Refining a minibinder against tungsten formylmethanofuran dehydrogenase

Target, from the bacterial enzyme and possibly a single domain: MAEPAKKLWRIEISEKLCKGCGICVDFCPTNALKMSGTIAAISDLDACTGCQLCDLRCPDFAIQVFPR

Starting binder, 85 residues: SMEFDALIKLADDLLDAPDDVDARKKIADLVVDVAKKNGKDADFAKDVGDTHLDRFKEAVKDGDEDLSKMAVKKLKKLIKFVRDN

The two are predicted to dock like this:
């Protein structure tokens, strides 16, 4: 088994832009995200693999994934 | 790959000519074609790329420079994602 991916990811979520659609939570394969009230929030950053699906699929550009 | 690097430059060039409809259509088609040529998920590239380019078009129409820059940033992220996966 290859060495696990490093946890060098940072996730930014804009409360101003987020409309609460839940797309990012639904697409996150490791459940690193959750809905907190009406907006997306980080649930478990250590679970993030950097796949970027939440970033790429958010129709409101509210979420961004960065390498650290 | 030089093909993906060229796509990234074309995405940046959208900010220099934001009203150029032909440029938007060209990059939309090229993202799909380059993905296909390189054995990548072209359906994903089309679906996400069309969304980003539509948001760019809307941002330009609304005069929202910050959103238009973000749309190009997201399009570049897509191109890099397709390249690497």
């Amino acid at each position: 088994m290859a060495e696990p991916a490093k946890k060098l990811w940072r996730i930014e979520i804009s409360e101003k832009l987020c409309k609460g659609c839940g797309i990012c939570v639904d697409f996150c394969p490791t459940n690193a995200l959750k809905m907190s009230g009406t907006i997306a929030a980080i649930s478990d950053l250590d679970a993030c693999t950097g796949c970027q699906l939440c970033d790429l699929r958010c129709p409101d550009f509210a979420i961004q994934v960065f390498p650290r | 790959s030089m093909e993906f690097d060229a796509l990234i430059k074309l995405a940046d060039d959208l900010l220099d000519a934001p009203d150029d409809v032909d440029a938007r259509k060209k990059i939309a088609d090229l993202v799909v074609d380059v993905a296909k040529k390189n054995g990548k998920d072209a359906d994903f590239a089309k679906d996400v790329g069309d969304t980003h380019l539509d948001r760019f078009k809307e941002a330009v129409k609304d005069g929202d420079e910050d959103l238009s820059k973000m749309a190009v940033k997201k399009l570049k992220k897509l191109i890099k994602f397709v390249r690497d996966n």

The site spans a target helix carrying Leu53, Asp55, Leu56 and Arg57, a loop carrying Pro59, Asp60 and Phe61, and a strand from Ile63 to Val65. The binder's third helix lies against the target's helix and loop, while its fourth covers Phe61 and Leu56 and reaches Asp55 and the strand with lysines.

Every structure and binding outcome here is computed; none is measured. Each candidate makes substitutions in the incumbent, the best binder so far, and is compared with it.

1. The pair p.His52Leu and p.Leu78Ile ranks lower than the starting design. Leucine at 52 still rests against target Phe61 but cannot make histidine's hydrogen bond to the backbone of target Leu56. Position 78 only grazes Leu56 either way. The missing bond is a plausible cause, though this candidate cannot separate the two substitutions.

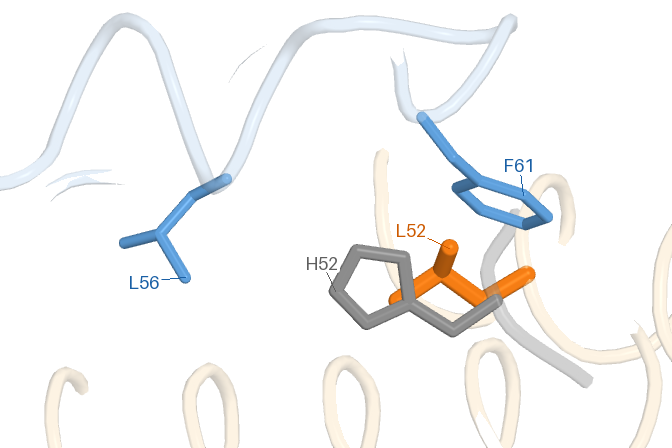
Binder p.His52Leu beside target Leu56 and Phe61, with the old side chain gray, the new one orange and target residues blue. Here and below, any dashes link polar atoms that lie close in one sampled model; the text counts only contacts that most of the models share.

2. In the third helix, p.Val48Ala is predicted to impair binding. Valine fits against target Leu56 and Arg57, whereas alanine's single methyl group scarcely reaches Leu56. The smaller side chain probably leaves the target helix poorly covered.

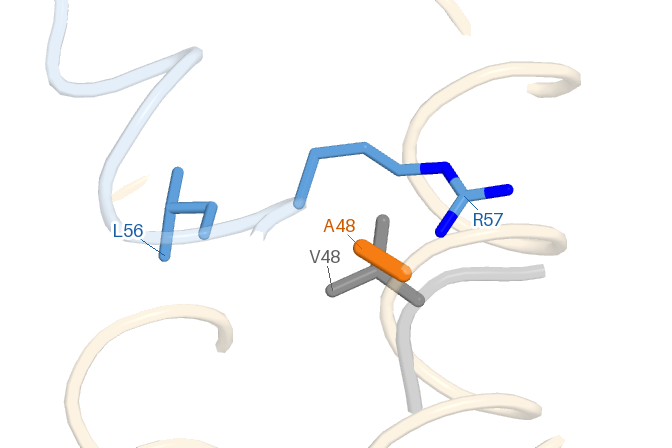
Binder p.Val48Ala with target Leu56 and Arg57.

3. The candidate carrying p.Phe56Tyr outperforms the starting design in silico and becomes the incumbent. Neither ring at this third-helix position has a lasting contact with the target. Next door, binder Arg55 loses its hydrogen bond to the target's Pro59 backbone and its salt bridge to Asp60. The contacts do not explain the gain.

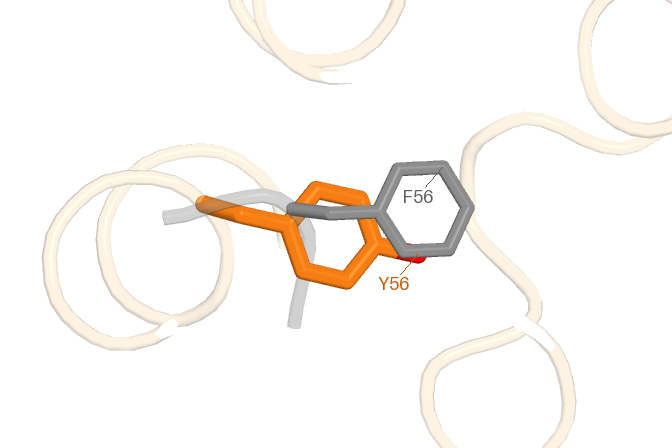
Binder p.Phe56Tyr, with no target residue near enough to draw.

4. Together, p.Leu67Ile and p.Met70Gln are expected to reduce affinity sharply. Both fourth-helix positions still touch target Phe61, but glutamine lacks methionine's contact with target Gln64. A polar amide may suit the aromatic ring poorly, and isoleucine's branch near the backbone may fit awkwardly. Either could be responsible.

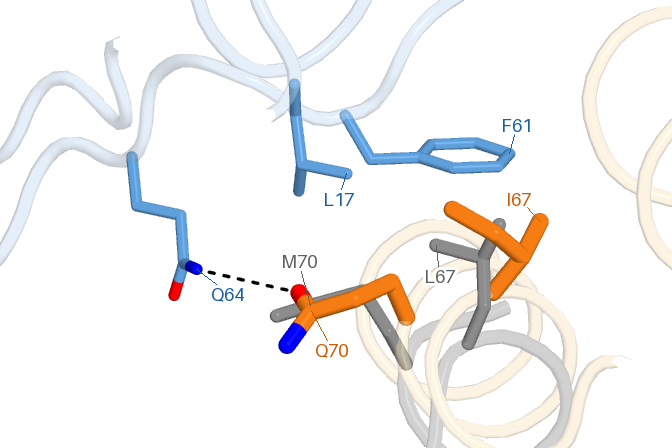
Binder p.Leu67Ile and p.Met70Gln with target Leu17, Phe61 and Gln64.

5. With p.Ala23Lys, in the second helix, the design is inferior by the score. Neither residue engages the target consistently, so the cause is unclear. Binder Arg55 recovers its bonds to target Pro59 and Asp60, which suggests that those bonds are not enough to lift a design.

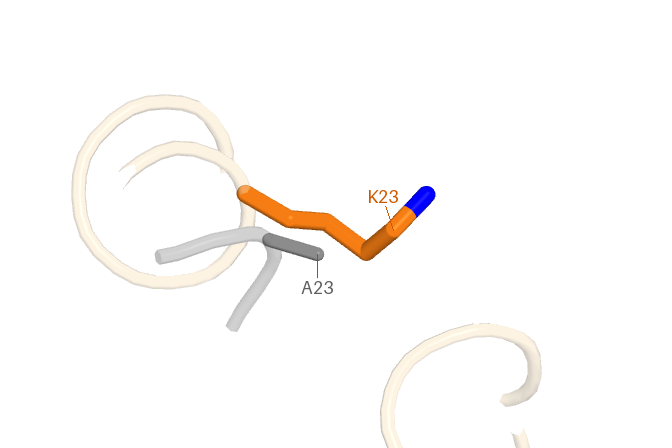
Binder p.Ala23Lys, with the old binder overlaid on the new pose and no target residue in range.

6. Combining p.Lys77Tyr and p.Phe81Trp is predicted to impair binding severely. In the incumbent, Lys77 forms a salt bridge with target Asp55 and a hydrogen bond to the Val65 backbone, while binder Phe81 leans on target Leu56. The candidate cannot be placed reliably, so its contacts are unknown. Two bulkier side chains may crowd this end of the fourth helix.

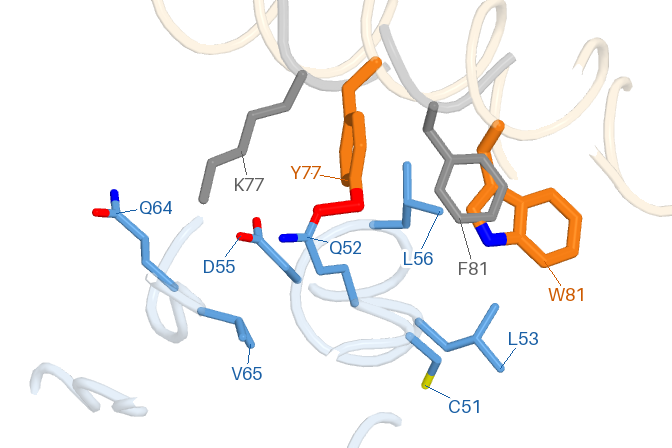
Binder p.Lys77Tyr and p.Phe81Trp with target residues including Asp55, Leu56 and Val65.

7. On its own, p.His52Leu underperforms the incumbent in silico. As in candidate 1, contact with target Phe61 survives and the hydrogen bond to the Leu56 backbone disappears. With the substitution isolated, the likely lesson is that this position benefits from histidine's ability both to pack and to hydrogen-bond.

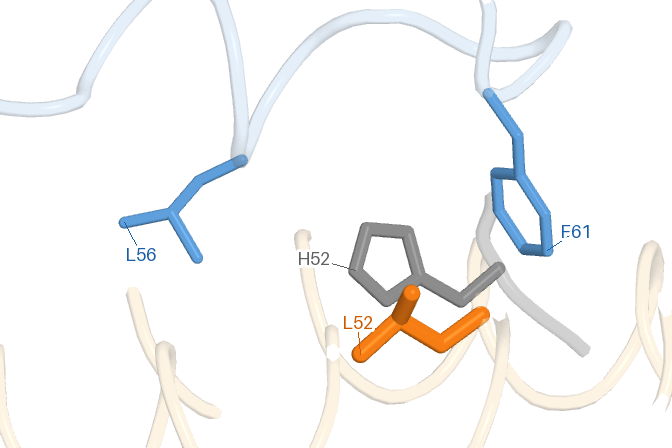
Binder p.His52Leu with target Leu56 and Phe61.

8. The substitution p.Ala71Gly ranks about level, and the incumbent stays. Without its methyl group, this fourth-helix position only brushes target Phe61. Elsewhere, binder Leu78 settles against target Leu56, and binder Asp47 loses its salt bridge to target Arg57. These shifts may offset one another.

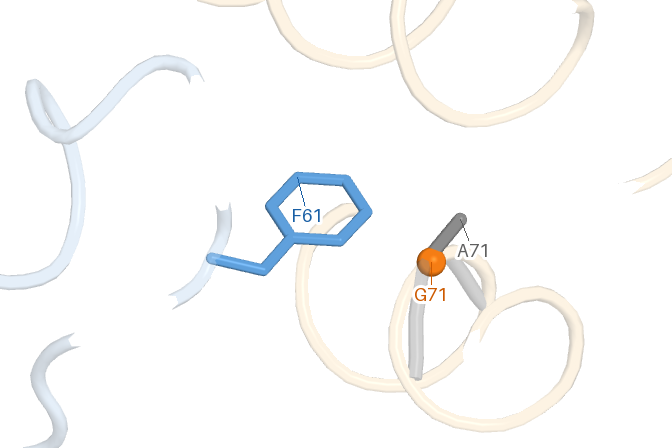
Binder p.Ala71Gly with target Phe61.

9. A candidate with p.Phe44Leu and p.Arg55Glu ranks far lower. In the incumbent, Phe44 spans target Leu53, Leu56 and Arg57, and Arg55 lies against target Phe61. No dependable bound arrangement emerges for the candidate. Leucine offers less surface, and glutamate could repel target Asp60, but neither effect is isolated.

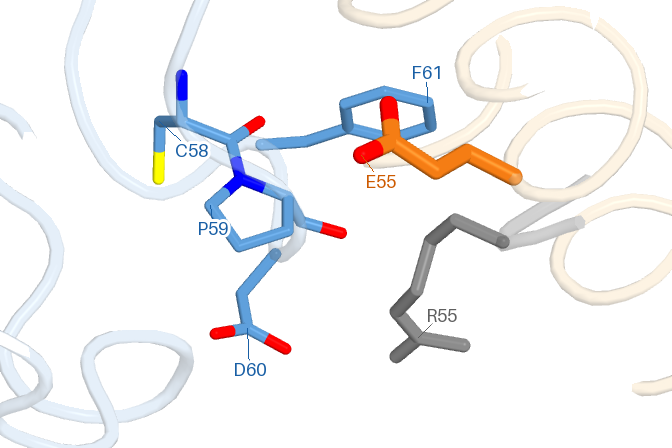
Binder p.Arg55Glu, overlaid on the earlier design's pose, with target Cys58, Pro59, Asp60 and Phe61.

10. In the first helix, p.Ala6Phe leaves predicted binding essentially unchanged and is not kept. Neither side chain holds a contact with the target. Binder His52 and Phe81 gain packing against target Leu56 and Leu53, respectively, to no evident benefit.

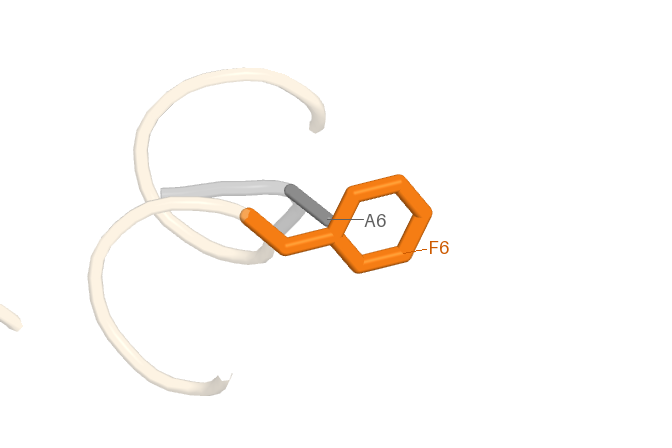
Binder p.Ala6Phe, with no target residue close enough to show.

11. The substitution p.Lys77Arg is expected to reduce affinity greatly. Arginine keeps the salt bridge to target Asp55 and the hydrogen bond to the Val65 backbone, but loses lysine's close packing against Asp55. Its broad, flat tip may fit less well despite the matching charge, although the contact change seems small for so large a drop.

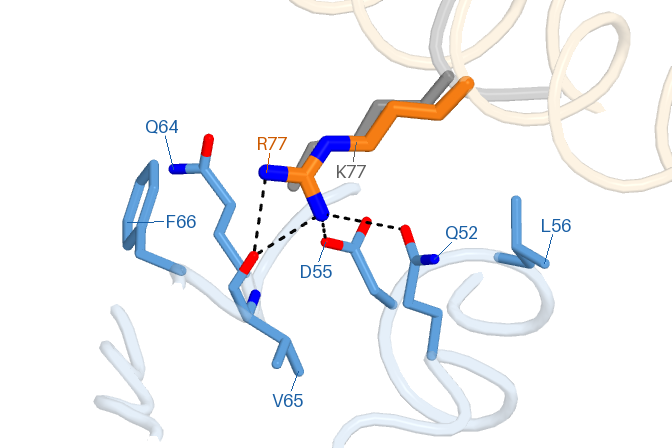
Binder p.Lys77Arg with target residues including Gln52, Asp55, Leu56 and Val65.

12. Pairing p.His52Ile with p.Ala71Ile gives a design far inferior by the score. Position 52 loses its hold on target Leu56 and Phe61, while Ile71 still meets Phe61. Binder Lys74 also trades its backbone hydrogen bond with target Ile63 for one with Asp55. Losing histidine probably hurts again, and extra bulk at 71 may shift the interface.

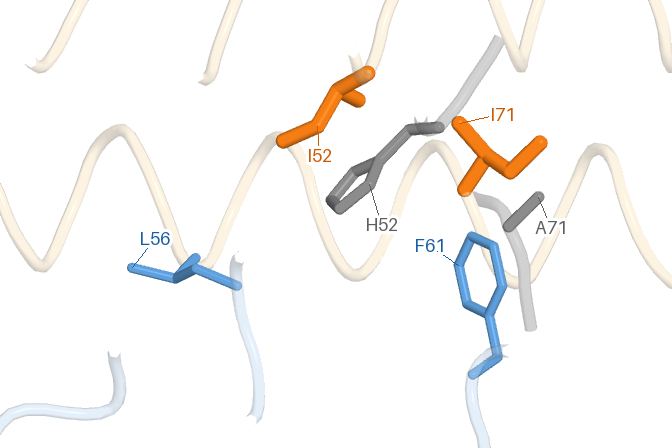
Binder p.His52Ile and p.Ala71Ile with target Leu56 and Phe61.

13. The double substitution p.Met70Tyr and p.Phe81Tyr underperforms heavily in silico. The incumbent's Met70 lies across target Phe61 and Gln64, and its Phe81 touches target Leu56. The candidate's placement is too uncertain to read contacts from. A rigid ring at 70 or an added hydroxyl at 81 could be at fault.

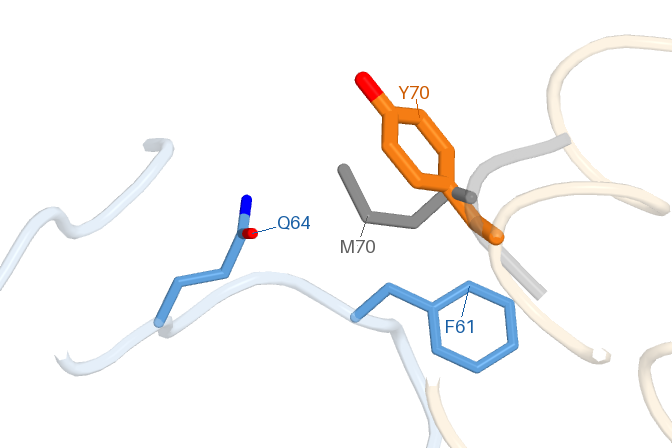
Binder p.Met70Tyr with target Phe61 and Gln64.

14. With p.Leu67Ala and p.Phe81Tyr, the design ranks much lower. Alanine hardly reaches target Phe61, which leucine packed against, while tyrosine preserves the contact with target Leu56. Reduced cover for Phe61 is a reasonable explanation, but Tyr81 appears in candidate 13 too and may share the blame.

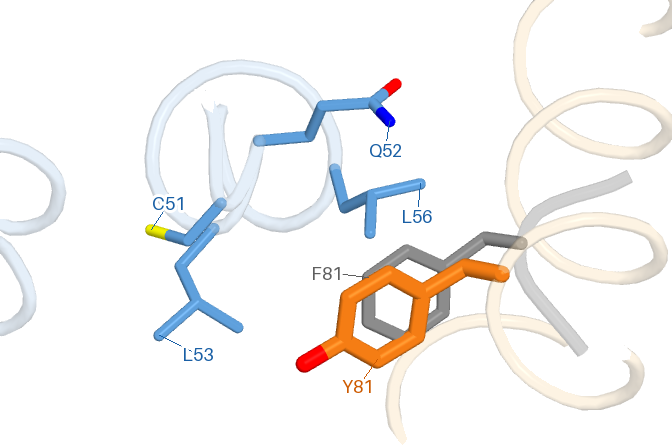
Binder p.Phe81Tyr with target Cys51, Gln52, Leu53 and Leu56.

15. The combination of p.Met70Leu and p.Ala71Gly is predicted to improve binding, and both join Tyr56 in the new incumbent. Leucine keeps methionine's contacts with target Phe61 and Gln64, while glycine only skims Phe61. Binder Arg55 and Leu78 gain packing against target Asp60 and Leu56, respectively, and binder Lys74 adds a hydrogen bond to the target's Asp55 backbone. Binder Asp47 loses its salt bridge. Since Gly71 alone is neutral, the gain probably comes from Leu70, by itself or in partnership with glycine.

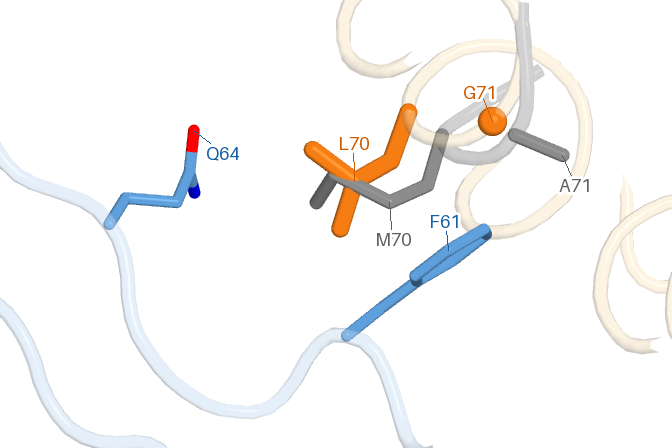
Binder p.Met70Leu and p.Ala71Gly with target Phe61 and Gln64.

16. Expected affinity hardly moves with p.Lys77Leu, so the incumbent stands. Leucine gives up the salt bridge to target Asp55 and the hydrogen bond to Val65, yet nestles against target Gln52, Asp55 and Leu56 as lysine does. Alongside candidate 11, this suggests that fit matters more than charge here.

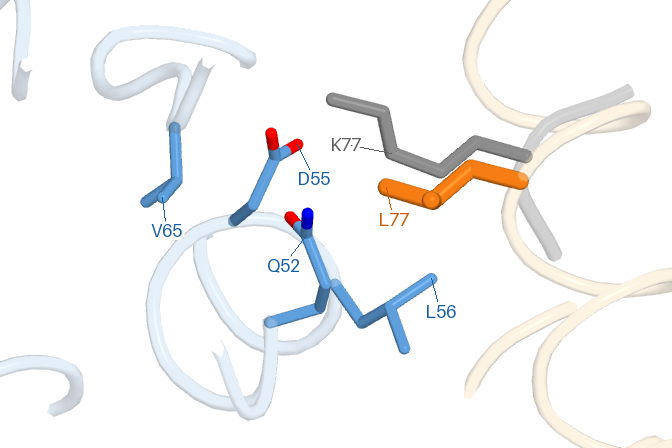
Binder p.Lys77Leu with target Gln52, Asp55, Leu56 and Val65.

The best design is candidate 15, carrying p.Phe56Tyr, p.Met70Leu and p.Ala71Gly. It ranks far higher than the start, and its interface is predicted with confidence.

Final binder: SMEFDALIKLADDLLDAPDDVDARKKIADLVVDVAKKNGKDADFAKDVGDTHLDRYKEAVKDGDEDLSKLGVKKLKKLIKFVRDN

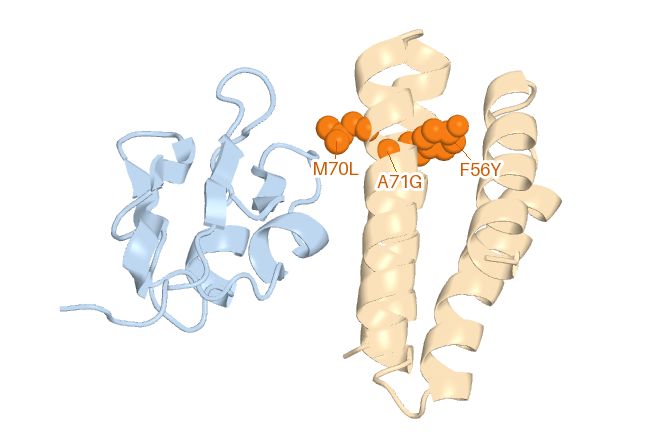
The final complex, with the target pale blue, the binder pale orange and side chains that differ from the start as orange spheres.

For this target, the predictions favor close, largely nonpolar cover of Leu56 and Phe61, supported by hydrogen bonds to the backbone. Binder Phe44, Val48, Leu78 and Phe81 surround target Leu56, while binder Leu67, Leu70 and Arg55 lie against target Phe61. Binder His52 touches both and is preferred over leucine, apparently for its hydrogen bond. Binder Lys74 supplies a positive partner for target Asp55. Position 77 accepts lysine or leucine, position 71 accepts alanine or glycine, and tyrosine is favored at binder position 56 for reasons the contacts leave open.

The predictions argue against shrinking binder Val48, or placing arginine at 77 or lysine at 23. They also disfavor alanine or isoleucine at 67, glutamine or tyrosine at 70, isoleucine at 52 and 71, bulkier aromatics at 77 and 81, and leucine at 44 with glutamate at 55, though these warnings all rest on paired substitutions.